Substitutions in a minibinder against ribonuclease H

The target is ribonuclease H from Rubrobacteraceae, or possibly one domain of it: MSGREISRRLTPLSEQEAHVYTDGASTGSRGPGGYGAVIISWNGKKQEISGGEQDTTNLRMEITAACVALETIDEGHTVTVHSDASYLINCMRRGWYKKWRENGWFNHRKEPVANRDLWERLLEATQRHQEVWWRKVKGHSKKAGVHKSGNDRADELAVSAKKEVDGDLESGPRTLSR

The starting minibinder is: MTMEEVVEKMKEWAKENGLKAKKTLDDDDEVEFEIRSSDDDELRGYATVYENSDGEVTLQLVVDGNEVFLDLD

The two are predicted to dock like this:
């Protein structure tokens, strides 16, 4: 795990690799948000997951999406996580979390690293699997790609969950669990 | 605010904090930057400015592992 660069070559789903497509959304810098994930298990099983939170950020929702996806997909396989969140992808690929774990989750300026709760959850979820690979997808490119449709769907799920939470008070009896 | 205005606010913040923004992606609806130390060019973070699915211009700015929220008013 240490020092290994994520070597990501897109492979067709027909080759039985497990893939997750994750996205997060929020209103403004802090407010209602949602996460979405599309999971394609190595045996071809497809699952969709989403959820919302009233008071969150984009980064929190993006990390949460990855956590939920890796917690849901069957354990013990190689999984590729596709996300357009550059910070998430680079943290995991470059191993920034290793320095944070070694120094008690402080940056070099002696400030606490934000979202430690979610980073620790993500690391635990990742360890459930034999290998997890992290791949950046261009989230707003107009070009079709092999994995773009999965990330587009994850975006739709995240936005829908955000709107459901944001509109919760207006839904009446459909304001279900808040 | 336009994406250009948000980028300029981010660059002003970076300069005030001894940092500089090095553009690494420039598409019609998304721009990304590495945030680096002005002194020694050390990579300190990332900034992404894009239009989200609701049509809002969004800034994600993370430096030294911490999200930075700018007042864009």
């Amino acid at each position: 795990m240490s020092g290994r660069e994520i070597s990501r070559r897109l492979t067709p789903l027909s080759e039985q690799e497990a893939h997750v497509y994750t996205d997060g959304a929020s209103t403004g810098s802090r407010g209602p948000g949602g996460y979405g994930a599309v999971i394609i298990s190595w045996n071809g099983k497809k699952q969709e997951i989403s959820g919302g939170e009233q008071d969150t950020t984009n980064l929190r929702m993006e990390i949460t999406a990855a956590c939920v996806a890796l917690e849901t997909i069957d354990e013990g396989h190689t999984v590729t996580v596709h996300s357009d969140a550059s910070y998430l992808i680079n943290c995991m690929r470059r191993g920034w979390y290793k320095k944070w774990r070694e120094n008690g989750w402080f940056n070099h300026r002696k400030e606490p690293v934000a979202n430690r709760d979610l980073w620790e959850r993500l690391l635990e979820a990742t360890q459930r699997h034999q290998e997890v690979w992290w791949r950046k997808v261009k989230g707003h490119s107009k070009k079709a790609g092999v994995h773009k449709s999965g990330n587009d769907r994850a975006d739709e799920l995240a936005v829908s969950a955000k709107k459901e939470v944001d509109g919760d008070l207006e839904s009446g009896p459909r304001t279900l669990s808040r | 605010m336009t994406m250009e205005e948000v980028v300029e606010k981010m660059k002003e913040w970076a300069k005030e904090n001894g940092l500089k923004a090095k553009k690494t992606l420039d598409d019609d609806d998304e721009v990304e930057f590495e945030i680096r130390s002005s002194d020694d060019d050390e990579l300190r973070g990332y900034a992404t400015v894009y239009e989200n699915s609701d049509g809002e211009v969004t800034l994600q700015l993370v430096v030294d592992g911490n999200e930075v929220f700018l007042d864009l008013d």

All structures and binding effects described here are predicted by computation, and none is a laboratory measurement.

Is the V62I variant expected to keep, gain or lose binding to the target? It is likely to keep it. The binder's V62, on strand 4, rests against the target's Y87, and isoleucine does the same. The extra carbon appears to fit without adding anything useful, so the starting design remains the current lead.

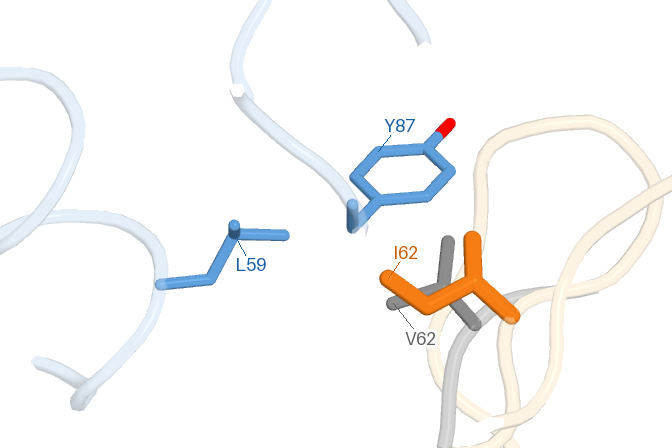
V62I is shown near target L59 and Y87, with the old side chain gray, the new one orange and target residues blue. In every panel, a dashed line is a polar contact in that particular model; only those that persist from model to model count as bonds in the text.

What would you predict for complex formation with L19Y+Y46V? It is predicted to be favored. On binder strand 1, L19 has no steady partner, whereas tyrosine lies against the target's R109 and hydrogen-bonds to it. On strand 3, Y46 gives up hydrogen bonds to target N90 and R94 and packing against N90 and W96, and the smaller valine meets target Y87. Binder L43 also gains contact with target R94, and binder V62 with target L59. Removing the bulky ring may let the surfaces settle together, but neither substitution can take the credit alone. Both are carried forward.

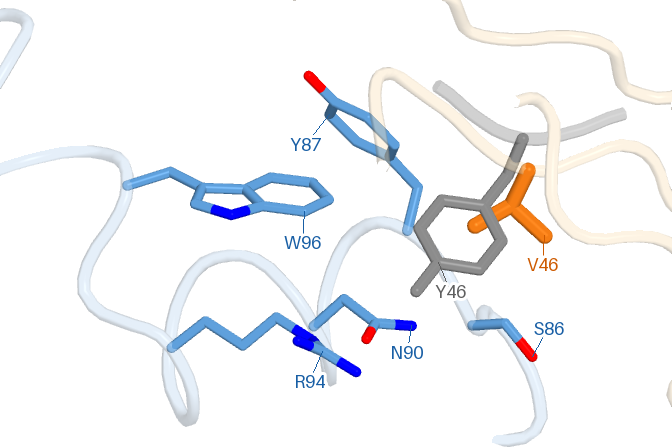
Y46V is shown with target S86, Y87, N90, R94 and W96.

If L43M goes into the current lead, is the complex more or less stable? More stable, the prediction says. Leucine in this binder loop already touches the target's R94 and W96, and methionine keeps both while adding N90. Its longer, flexible chain probably follows this surface more closely than branched leucine can. L43M joins the current lead.

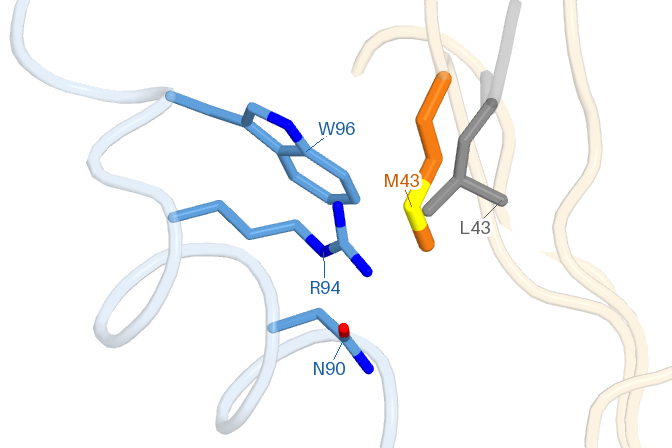
L43M is shown with target N90, R94 and W96.

Does binding survive D29E+E67A intact? Yes, it is predicted to stay about the same. At binder loop position 29, the longer glutamate keeps a hydrogen bond to target S141, packs against S141 and K142, and bonds to the K142 backbone. In another loop, alanine gives up E67's hydrogen bond to target T57 and its contact with L59. With a few new contacts elsewhere, gains may offset losses, or neither change may matter much. The pair is not kept.

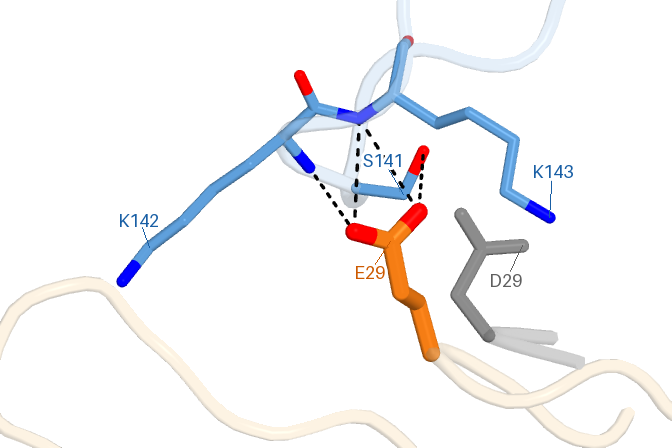
D29E is shown with target S141, K142 and K143.

Should we expect E32L+G45D to keep, gain or lose binding? It is predicted to lose a great deal. E32, on binder strand 2, makes a hydrogen bond to target S86 and a salt bridge to K136, and leucine can make neither. On strand 3, aspartate puts a charge where glycine only grazes the target's aromatic Y87 and W96, and it gains no firm contact. Binder M43 also loses its packing against target N90, R94 and W96. Either substitution could be responsible, and both are dropped.

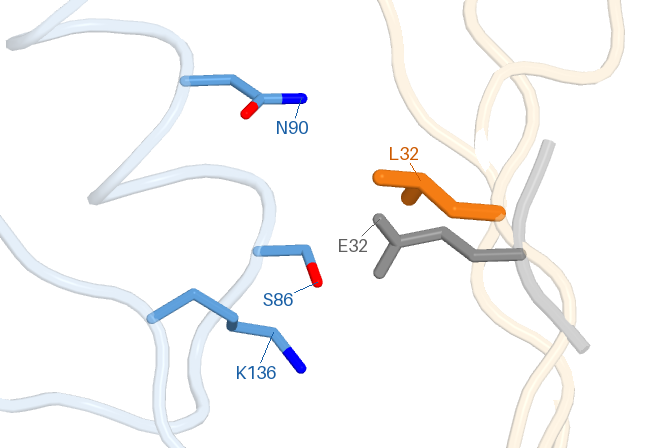
E32L is shown with target S86, N90 and K136.

How does complex formation respond to Y19Q+N66S? It is predicted to be strongly disfavored. Glutamine at binder position 19 keeps neither the tyrosine's hydrogen bond nor its packing with target R109, and the backbone of binder N17 lets go of that arginine too. In the loop, N66 bonds to the backbone of target A114, which the shorter serine scarcely reaches. Losing two attachments at once plausibly explains the result, and the current lead stands.

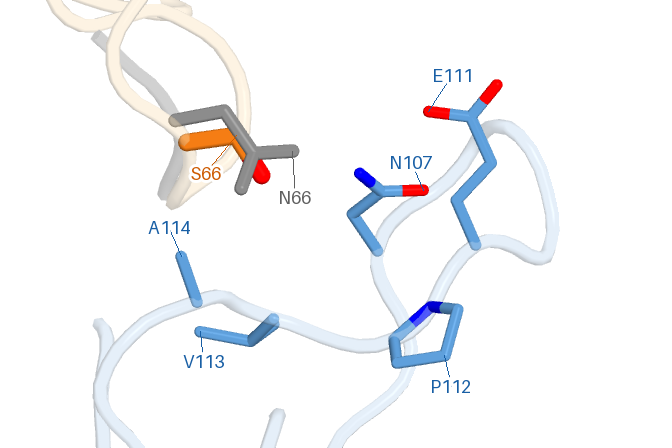
N66S is shown with target N107, E111, P112, V113 and A114.

With Q60H in the binder, would the complex be more or less stable? It is computed to be more stable. Glutamine on strand 4 only brushes the target's N58, while histidine packs against it, perhaps because a flat, polar ring offers a broader and more rigid face. Elsewhere, binder L25 gains contact with target K138. This variant becomes the current lead.

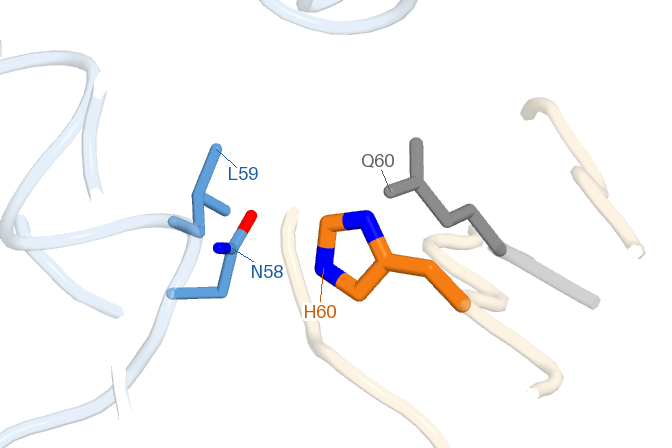
Q60H is shown with target N58 and L59.

Does binding come through E32I+E67Q intact? No, predicted binding weakens sharply. Isoleucine at binder position 32 loses the bonds to target S86 and K136. Glutamine at 67, though close to glutamate in size, loses the hydrogen bonds to target T57 and the L59 backbone, along with packing against L59. Binder L25 also leaves target K138. Two hydrophobic replacements of E32 now coincide with large losses, which suggests that its carboxylate matters, although neither is tested alone. The pair is set aside.

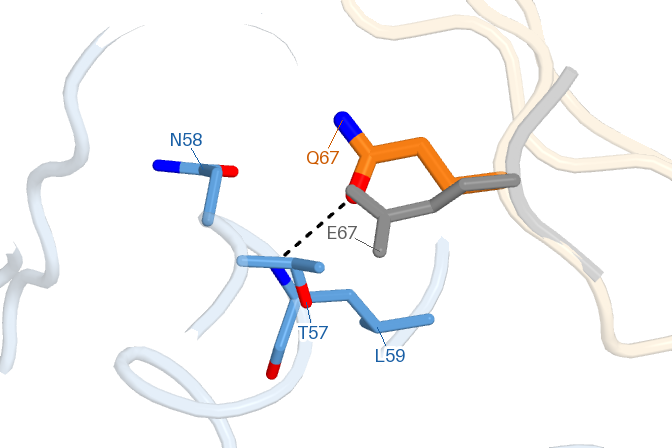
E67Q is shown with target T57, N58 and L59.

Is D29E+F69H likely to keep, gain or lose binding? It is expected to lose binding. Glutamate at binder position 29 now lies against target H140, and histidine at loop position 69 retains phenylalanine's contact with target S29. The losses are indirect: binder H60 leaves target N58, and binder E67 loses its bond to the target's L59 backbone while gaining packing against T57. Since D29E is tolerated in an earlier pairing, the smaller, more polar ring at 69 is a reasonable but unproven suspect. Neither substitution is retained.

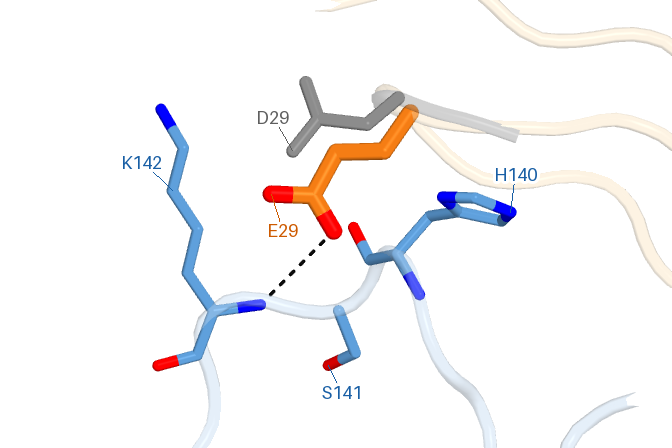
D29E is shown with target H140, S141 and K142.

What is your prediction for complex formation with D29A+G65N? It is computed to be heavily disfavored. Yet both binder residues gain contacts. Alanine meets target H140 and S141, while asparagine keeps the backbone bond to target Y87, adds a side-chain bond to it, and touches W100 and V113. Nearby, however, binder D64 loses packing against target N107, binder N66 its bond to target A114, and binder H60 its contact with target N58. Glycine may allow a loop shape that a side chain disturbs, though this round cannot separate the two substitutions. The current lead is unchanged.

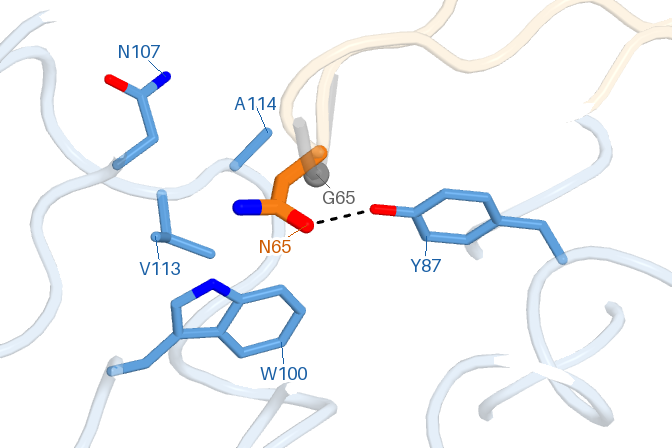
G65N is shown with target Y87, W100, N107, V113 and A114.

Would D27E+M43K make the complex more or less stable? Much less stable, as modelled. On binder strand 1, either acid at position 27 forms a salt bridge with target K138. Lysine at 43 hydrogen-bonds to target N90 and still touches R94, but it loses methionine's packing against N90 and W96 and brings a positive charge beside that arginine. Repulsion and lost packing seem the likelier cause, and the pair is discarded.

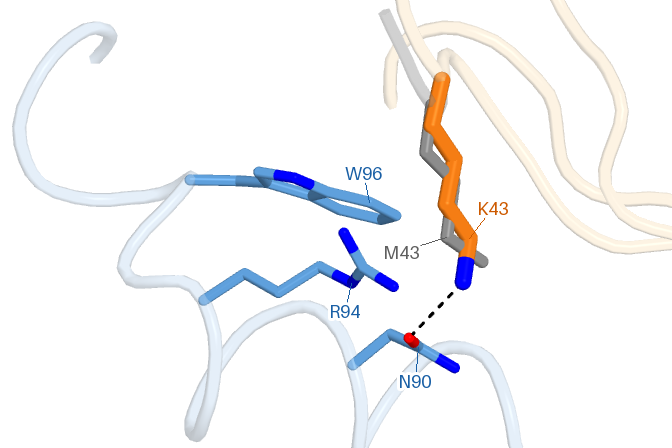
M43K is shown with target N90, R94 and W96.

Can binding withstand E67L+F69Y? No, it is predicted to weaken greatly. Leucine at binder position 67 cannot make glutamate's hydrogen bonds to target T57 and the L59 backbone, and it loses the L59 packing as well. Tyrosine at 69 still rests on target S29. The lost bonds may not be the whole explanation, because E67A is tolerated alongside D29E. Leucine's bulk or tyrosine's hydroxyl could add a cost that the contacts do not reveal. Neither goes forward.

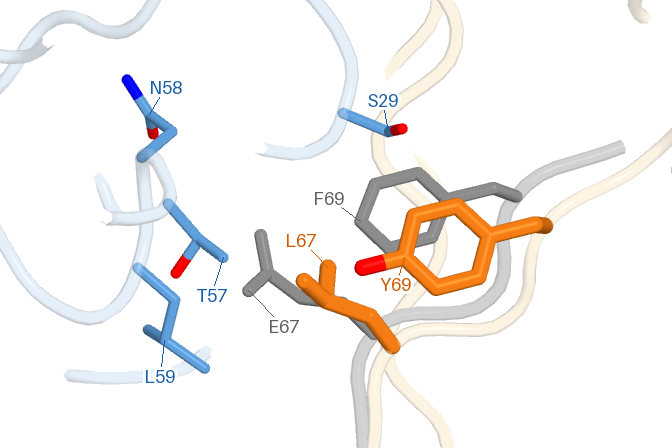
E67L+F69Y is shown with target S29, T57, N58 and L59.

Do you expect S37D+D64G to keep, gain or lose binding? The prediction is a gain. Serine on binder strand 2 has no steady target contact, and aspartate only just reaches target H108. Glycine at loop position 64 preserves the backbone bond to target N107 but sheds aspartate's packing there and its bond to H108. Meanwhile binder Y19 gains a hydrogen bond to target H108, binder N66 gains one to the target's P112 backbone, and binder R36 no longer sits near the like charge of target R94. A more pliable loop may help these neighbors settle, though the credit cannot be divided. Both enter the current lead.

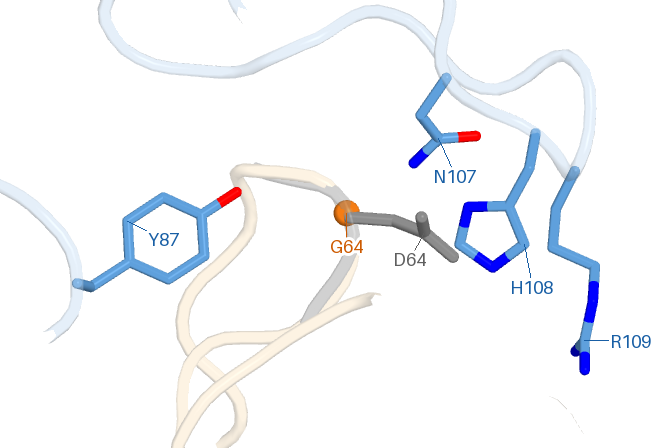
D64G is shown with target Y87, N107, H108 and R109.

What does D27E+S38V do to complex formation? It is predicted to leave it essentially unaffected. In the current lead, binder D27 hydrogen-bonds to target S141, and glutamate trades that for a glancing contact with K138. Binder loop position 38 has no lasting partner as serine or valine. The pair is not adopted, but tolerance of D27E here strengthens the suspicion that M43K causes the earlier loss.

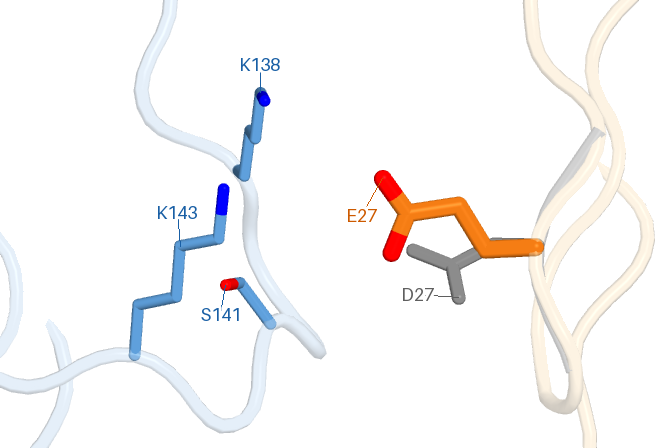
D27E is shown with target K138, S141 and K143.

If A21P+D73N goes into the binder, is the complex more or less stable? It is predicted to be about equally stable. Neither position 21 on strand 1 nor position 73 at the chain's end engages the target steadily, before or after. Proline often disrupts strands, but no clear penalty appears here. The current lead stays as it is.

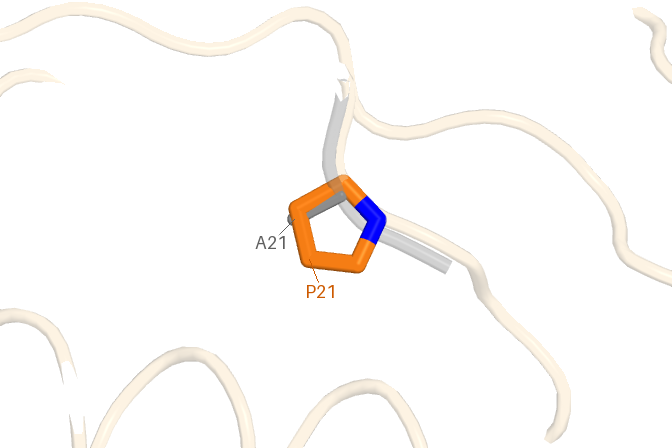
A21P is shown with no target residue close enough to be drawn.

The best design overall carries L19Y+S37D+L43M+Y46V+Q60H+D64G. It is predicted to bind far better than the starting design, and its interface is modelled with confidence.

Its sequence is: MTMEEVVEKMKEWAKENGYKAKKTLDDDDEVEFEIRDSDDDEMRGVATVYENSDGEVTLHLVVGGNEVFLDLD

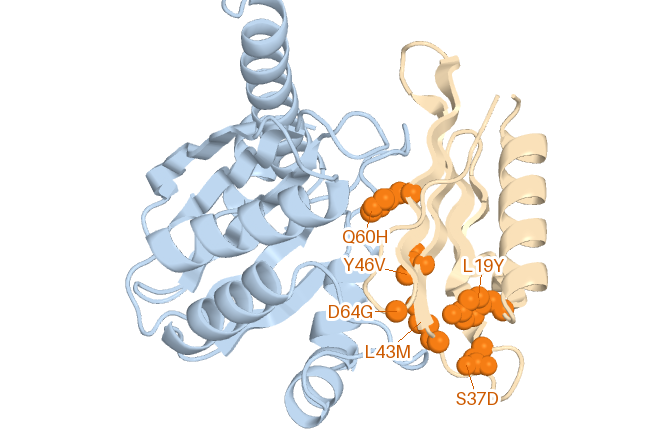
The whole final complex is shown with the target pale blue, the binder pale orange and the side chains that differ from the start as orange spheres.

What, then, does this target want from a binder? The predictions favor a flexible hydrophobic side chain at binder position 43, against target N90, R94 and W96, and a histidine ring at 60, against target N58. Each has the support of a single substitution. Paired substitutions suggest tyrosine at 19 for target H108 and R109, and a compact valine at 46 for target S86 and Y87. At 62, either valine or isoleucine suits target Y87.

The predictions also favor a binder loop with glycines at 64 and 65, whose backbones bond to target N107 and Y87, followed by N66 reaching the target's backbone. They favor keeping glutamate at 32 for target S86 and K136 and, less certainly, glutamate at 67 for target T57 and L59 and phenylalanine at 69 for target S29.

On the evidence of pairs, the choices to avoid in the binder are a positive charge at 43, hydrophobic residues at 32, an acid at 45, asparagine at 65, and replacing Y19 and N66 with smaller residues. Added contacts alone do not guarantee better predicted binding, so each substitution is best judged together with what its neighbors gain or lose.